Q: How can a nanobody grip a surface where methionine, isoleucine and tryptophan side chains lie among charged and polar groups?

A: It must cover the greasy patches without stranding the polar groups, which give up water when buried. Here that surface belongs to the signal recognition particle 19 kDa protein from an unclassified Candidatus Bathyarchaeota archaeon. All structures and outcomes are computed, and no experiment supports them.

Q: The target sequence is: MKQPGKAVIWPANMNSLKTAAHGRKISKEYCIKSPKLNEISMAAEQLGLKFEIIKESARSDSWWENTGNLVVEKQGISKRNLLLKLAEQIKKNRAIIK

The starting nanobody, numbered sequentially rather than by an antibody scheme, is: QVQLQESGGGLVQPGGSLRLSCAASGRTDSIIYTSWFRQAPGKEREFVAVAYMRGSSVFYADSVQGRFTVSRDDAKNTVYLQMNSLKPEDTAVYYCAILDPDQLSYEDRYWGQGTQVTVSA

What happens in the first round, with the binder's Ile32Trp in CDR1 and Pro101Thr in CDR3?

A: The pair is predicted to be tolerated, with no real gain, so it is not kept. Ile32 touches only the target's Trp64, while the larger tryptophan also reaches Asn38, Ser41, Ile53 and Trp63. However, Thr101 gives up proline's contact with target Trp63, and binder Tyr52 and Arg54 lose interactions with Trp64. Gains and losses may cancel.

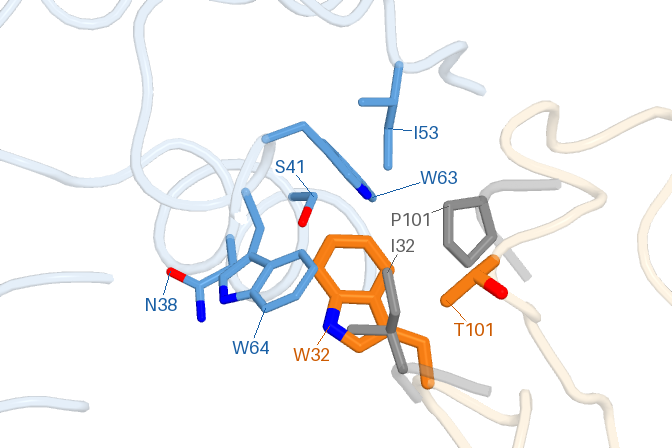
Ile32Trp and Pro101Thr near target Asn38, Ser41, Ile53, Trp63 and Trp64, with old side chains gray, new ones orange and target residues blue. Each close-up shows one of several predicted models, with close polar atoms joined by dashes; a bond that most other predictions lack is treated as absent in the text.

Q: What about Arg54Phe in CDR2 with Glu107Tyr in CDR3?

A: This is predicted to be severely damaging, and no reliable bound arrangement emerges. Beforehand, Arg54 rests against target Trp64 and Glu107 has no stable partner. Both charges give way to aromatic rings, but neither substitution can be blamed separately.

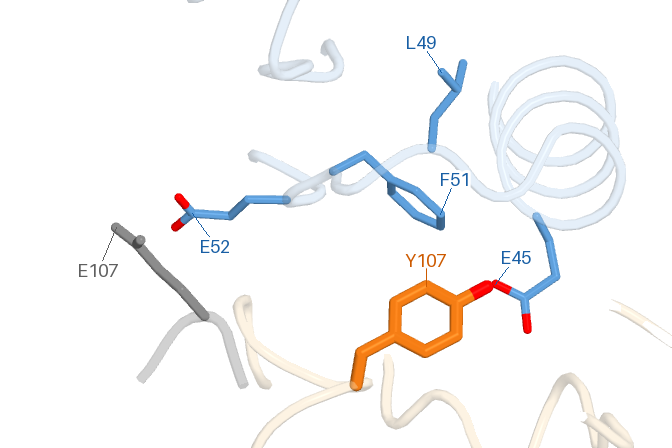
Glu107Tyr, overlaid on the earlier pose, near target Glu45, Leu49, Phe51 and Glu52.

Q: And Arg109Lys in CDR3?

A: Although it keeps the charge, it is predicted to be damaging. Arg109 forms a salt bridge with target Glu45. With lysine the binder docks differently, and the new side chain hydrogen-bonds to the backbone of target Ile96 and Lys98. Arginine's reach and forked tip may matter for holding Glu45.

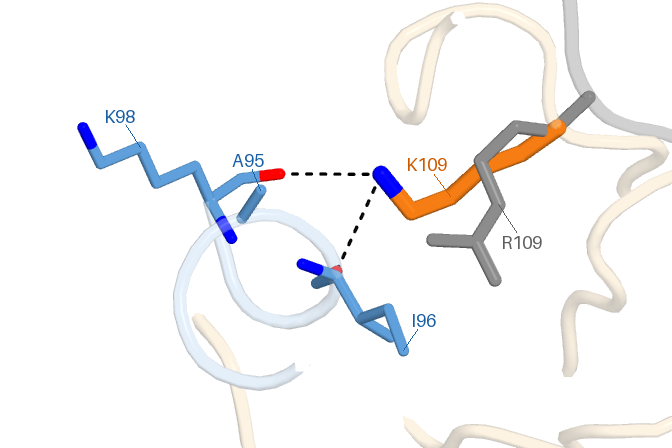
Arg109Lys, with the old binder overlaid on the new pose, near target Ala95, Ile96 and Lys98.

Q: How does Tyr33Met in CDR1 fare?

A: It is predicted to be advantageous, and this becomes the best design so far. Tyrosine hydrogen-bonds to target Ser41 and the backbone of Asn38 and Met42, and lies against Ser41 and Met42. Methionine drops those bonds and settles against Met42 and Glu45. A flexible nonpolar chain may fit this helix better than a rigid ring.

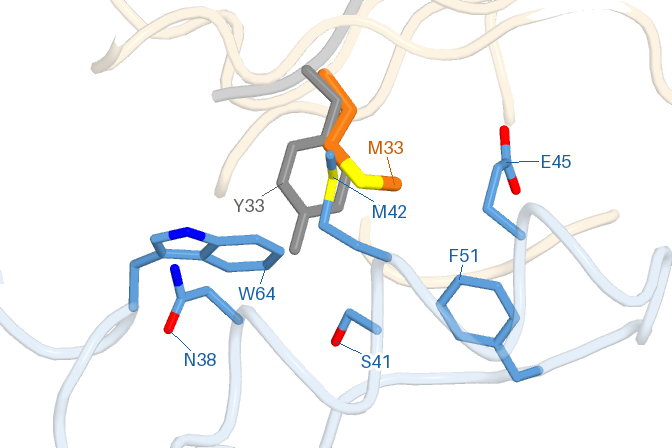
Tyr33Met near target Asn38, Ser41, Met42 and Glu45.

Q: With Met33 in place, what does Ser35Asp in CDR1 do?

A: Aspartate is predicted to be very damaging, leaving no trustworthy pose. Ser35 touches target Glu45 and hydrogen-bonds to it. Replacing that hydroxyl with a carboxylate probably sets two negative charges against each other.

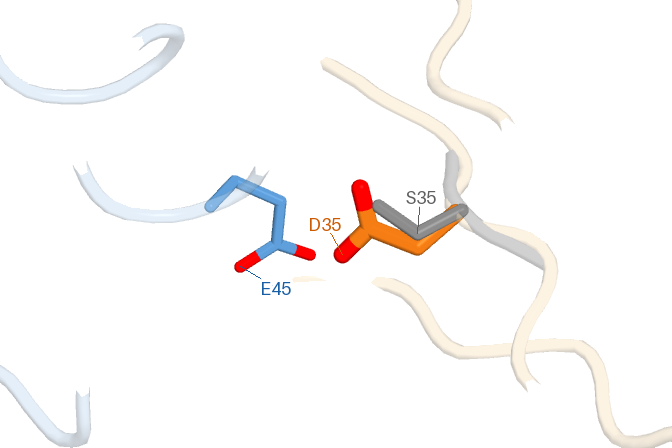
Ser35Asp, overlaid on the earlier pose, beside target Glu45.

Q: What of Phe59Ile in CDR2 with Pro101Val?

A: Together they are predicted to be severely damaging. Phe59 spans target Met42, Gln46, Asn93, Ile96 and Ile97. In the variant's altered pose, isoleucine meets Asn38, Glu39 and Met42, while Val101 loses proline's hold on Trp63. Removing the broad ring is a plausible cause, but this round cannot separate the two.

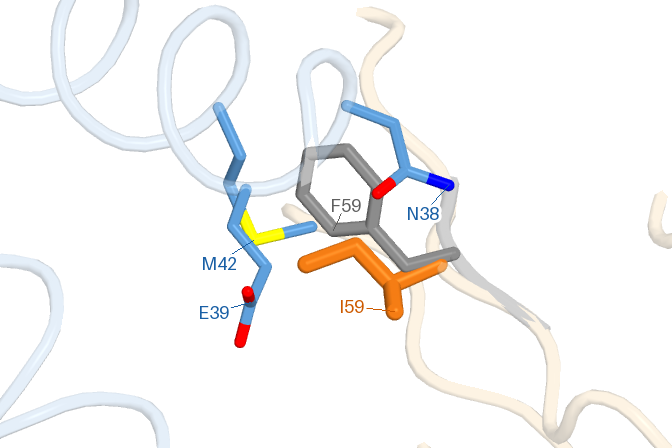
Phe59Ile, with the old binder overlaid on the new pose, near target Asn38, Glu39 and Met42.

Q: And Phe59Ser with Ser105Tyr in CDR3?

A: That combination is predicted to be heavily damaging, with no dependable docking. Serine is far too small to cover the patch under Phe59. Ser105 only grazes target Phe51 and Glu52, and the effect of a tyrosine there is unclear.

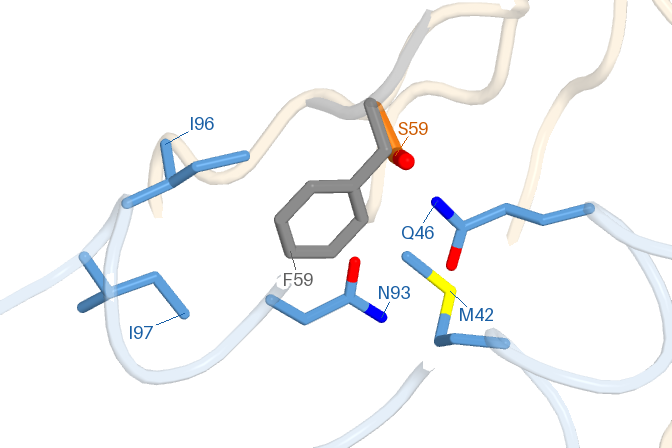
Phe59Ser, overlaid on the earlier pose, near target Met42, Gln46, Asn93, Ile96 and Ile97.

Q: What comes of Tyr52Glu and Ser57Asn, both in CDR2?

A: The pair is predicted to be advantageous, and both join Met33 in the best design so far. Tyr52 lies against target Asn38, Met42 and Trp64 and hydrogen-bonds to Trp64 and Glu65. Glutamate keeps the Met42 contact and hydrogen-bonds to Asn38, whose amide suits a carboxylate. Ser57 only brushes target Met42 and Ile97, whereas the longer asparagine sits against Ile97. Binder Pro101 also gains target Ile53. Either substitution, or both, could be responsible.

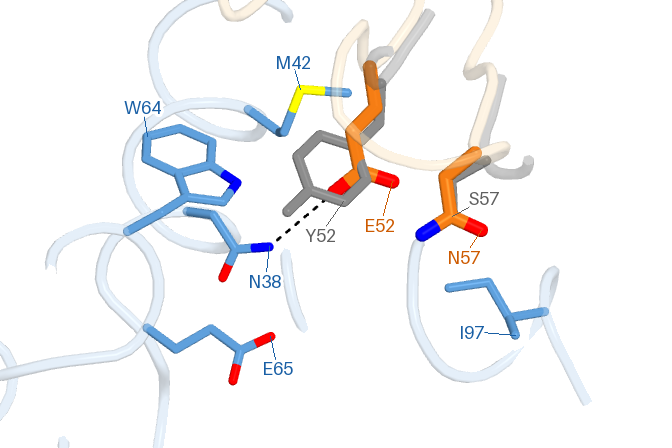
Tyr52Glu and Ser57Asn near target Asn38, Met42, Trp64, Glu65 and Ile97.

Q: Does Met53Trp in CDR2 change anything?

A: It is predicted to be tolerated, without benefit, and is left behind. Neither side chain makes lasting contact with the target, which probably explains the indifference, although binder Val50 picks up target Gln46.

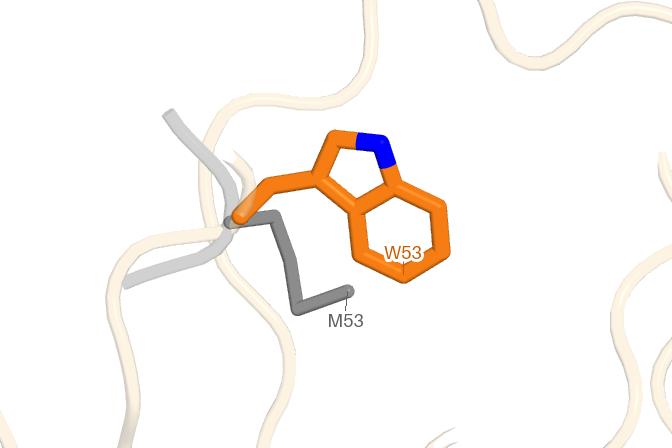
Met53Trp, with no target residue near enough to be drawn.

Q: What about Phe59Leu?

A: Leucine is predicted to be damaging. It touches the same target residues as phenylalanine now does, Met42, Gln46, Asn93 and Ile97, so the partners alone do not explain the loss. A flat ring may cover them more fully than a branched chain.

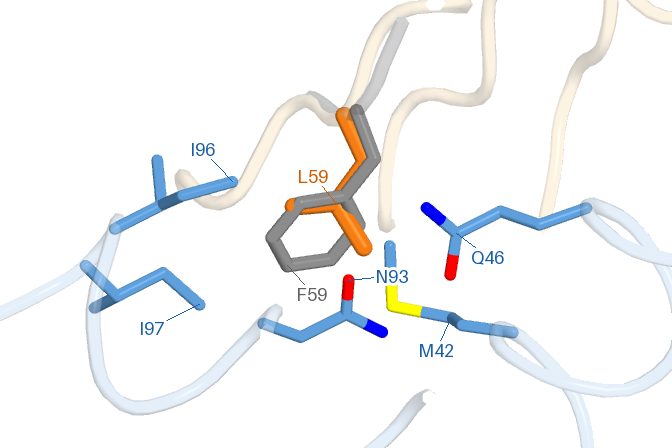
Phe59Leu near target Met42, Gln46, Asn93, Ile96 and Ile97.

Q: And Ser105Asn?

A: This substitution is predicted to be neutral and is not adopted. Both small polar side chains merely skim target Glu52, so little seems to be at stake.

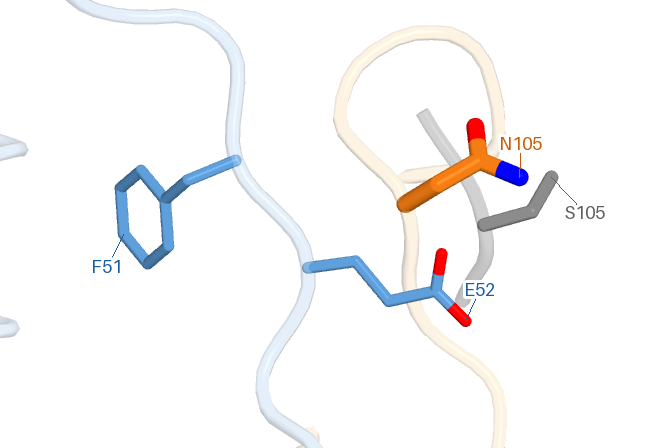
Ser105Asn near target Phe51 and Glu52.

Q: How do the binder's Glu52Ile and Arg54Ile fare together?

A: They are predicted to be strongly damaging. Ile52 still touches target Met42 but cannot hydrogen-bond to Asn38, and Ile54 loses arginine's faint contact with Trp63. Binder Met33 also loses a contact it has by now with target Ser41, and Pro101 leaves Ile53. In CDR3, Leu104 and Tyr106 gain backbone hydrogen bonds to target Ile53 and Phe51, and Leu104 meets Lys55, without rescuing the design. The missing Asn38 bond may contribute.

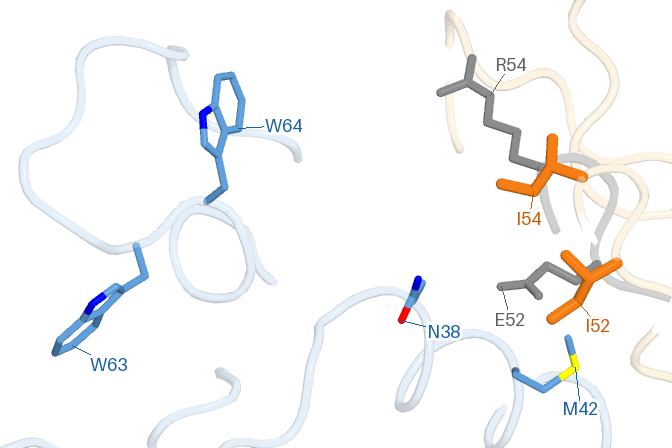
Glu52Ile and Arg54Ile near target Asn38, Met42, Trp63 and Trp64.

Q: What about Glu52Lys with Tyr106Asp in CDR3?

A: These are predicted to be severely damaging. Lysine keeps the contact with target Met42 but loses the bond to Asn38. Tyr106 rests on target Lys50 and Phe51, and aspartate trades that packing for a negative charge near the target's own Glu52. Lost contacts and repulsion could both play a part.

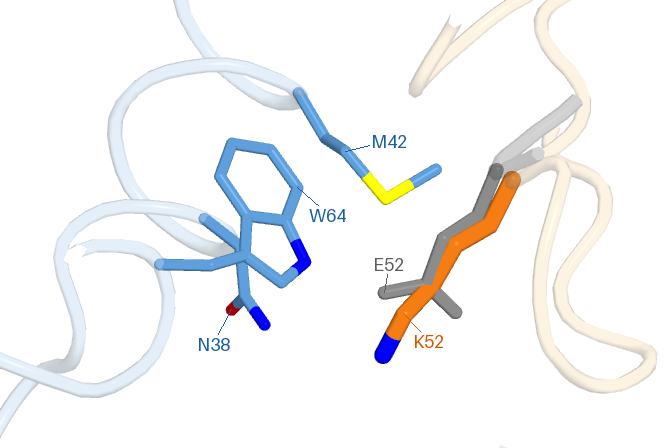
Glu52Lys near target Asn38, Met42 and Trp64.

Q: And Arg54Lys alone?

A: Lysine is predicted to be tolerated, though no better, so arginine stays. Its marginal contact with target Trp63 disappears, as does binder Pro101's contact with Ile53. Neither appears essential.

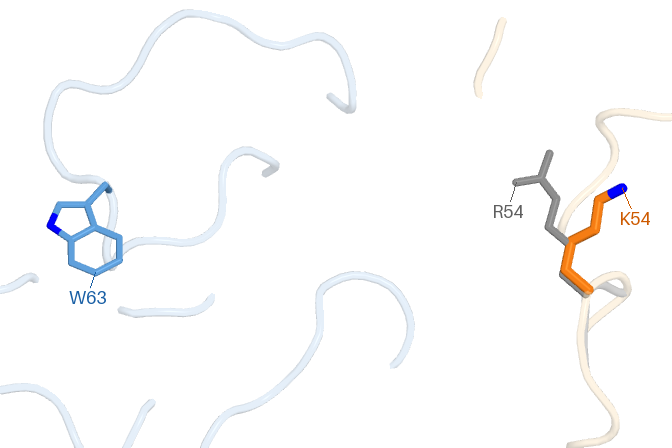
Arg54Lys near target Trp63.

Q: What does Ile32Leu do alongside Leu104His in CDR3?

A: The pair is predicted to be neutral and is not retained. Ile32 leans on target Trp63 and Trp64, whereas leucine only grazes Ile53. Position 104 has no consistent partner before or after. The contacts do not explain why leaving the tryptophans costs so little.

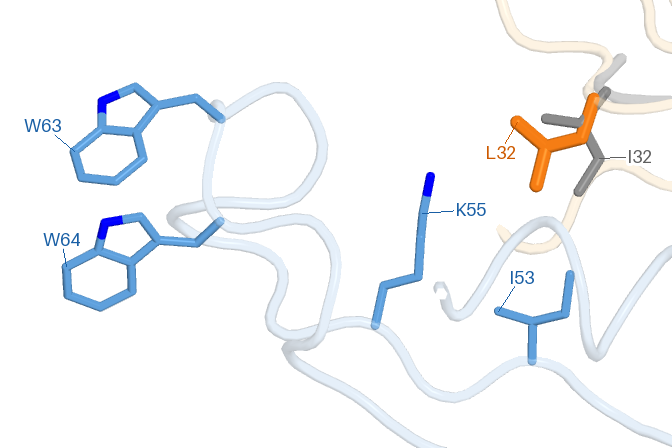
Ile32Leu near target Ile53, Lys55, Trp63 and Trp64.

Q: How about Ser35Arg with Pro101Ile?

A: This round is predicted to be very damaging, and no credible complex forms. It removes serine's hydrogen bond to target Glu45 and the proline ring lying on Ile53 and Trp63. Arginine could complement Glu45 in charge but may be too bulky here. Isoleucine may also alter the loop, so the cause is uncertain.

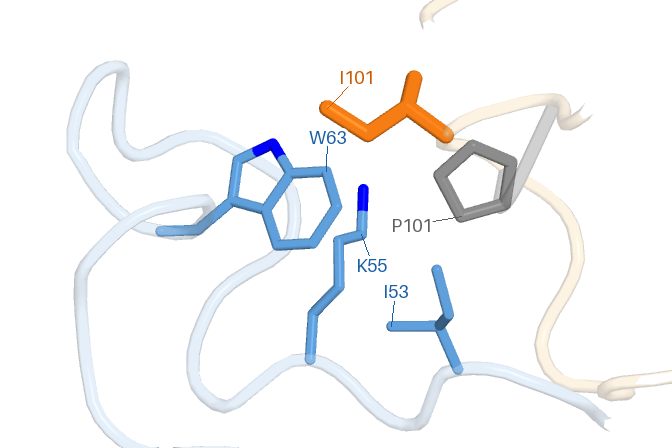
Pro101Ile, overlaid on the earlier pose, near target Ile53, Lys55 and Trp63.

Q: And Ile32Leu with Asp100Thr in CDR3?

A: Both together are predicted to be tolerated, leaving the best design so far unchanged. This time leucine keeps contact with target Trp63 and Trp64, and neither residue at 100 engages the target steadily. Binder Glu52 gains a hydrogen bond to Trp64 and Leu99 touches it, while Pro101 loses Ile53. The shifts seem to balance.

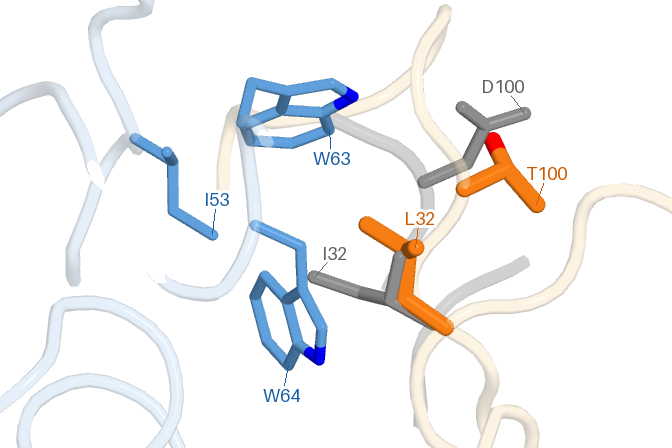
Ile32Leu and Asp100Thr near target Ile53, Trp63 and Trp64.

Q: What does Phe59Ser do by itself?

A: Alone, it is predicted to be severely damaging. Serine touches and hydrogen-bonds to target Gln46 but abandons Met42, Asn93 and Ile97. A polar bond apparently cannot replace the ring's coverage, which could also account for the earlier result with Ser105Tyr.

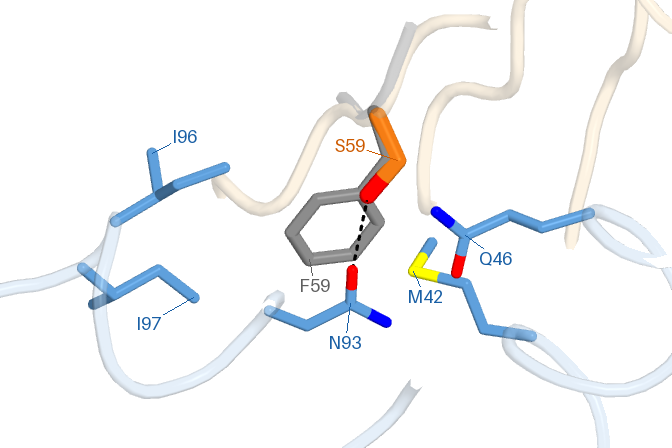
Phe59Ser near target Met42, Gln46, Asn93, Ile96 and Ile97.

Q: And Phe59Ser with Pro101Met?

A: The combination is predicted to be strongly damaging too. Serine reaches only target Gln46, and Met101 keeps Trp63 but loses Ile53. Binder Leu104 and Tyr106 again bond to the backbone of target Ile53 and Phe51, with Leu104 against Lys55. Since Phe59Ser is so costly alone, methionine need not be at fault.

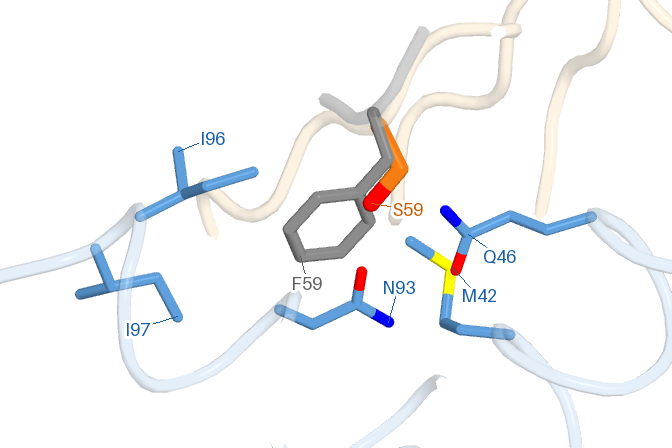
Phe59Ser, from the variant with Pro101Met, near target Met42, Gln46, Asn93, Ile96 and Ile97.

Q: Which design is best overall?

A: The one carrying Tyr33Met, Tyr52Glu and Ser57Asn. It is predicted to be far better than the start, although its modelled interface is only moderately confident.

Its sequence is: QVQLQESGGGLVQPGGSLRLSCAASGRTDSIIMTSWFRQAPGKEREFVAVAEMRGSNVFYADSVQGRFTVSRDDAKNTVYLQMNSLKPEDTAVYYCAILDPDQLSYEDRYWGQGTQVTVSA

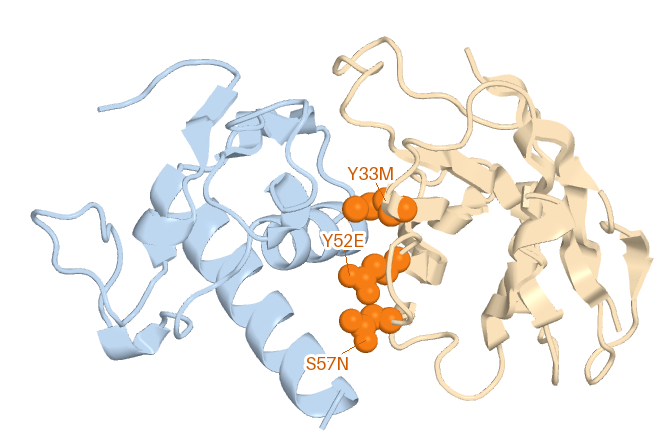
The final complex, with the target pale blue, the binder pale orange and side chains that differ from the start as orange spheres.

Q: What does this target want from a binder?

A: The predictions favor an aromatic ring at binder position 59, covering target Met42, Gln46, Asn93 and Ile97, and a flexible methionine at 33 against Ser41, Met42 and Glu45. Around Glu45 they favor a small hydrogen-bonding serine at 35 and arginine at 109, with framework Phe37 and Phe47 packed alongside. Glu52, bonded to target Asn38, and Asn57, against Ile97, are favored as a pair.

Binder Ile32, Leu99, Pro101 and Tyr106 cover the target's tryptophans and the strand around Phe51 and Ile53, and Asp102 pairs with Lys55, though their individual worth is unsettled. Binder positions 53, 100, 104 and 105 accept some change without gain.

The predictions argue against shrinking Phe59, swapping Arg109 for lysine and placing an acid beside target Glu45. Less certainly, they disfavor bulk at 35, isoleucine or lysine at 52, and aspartate at 106.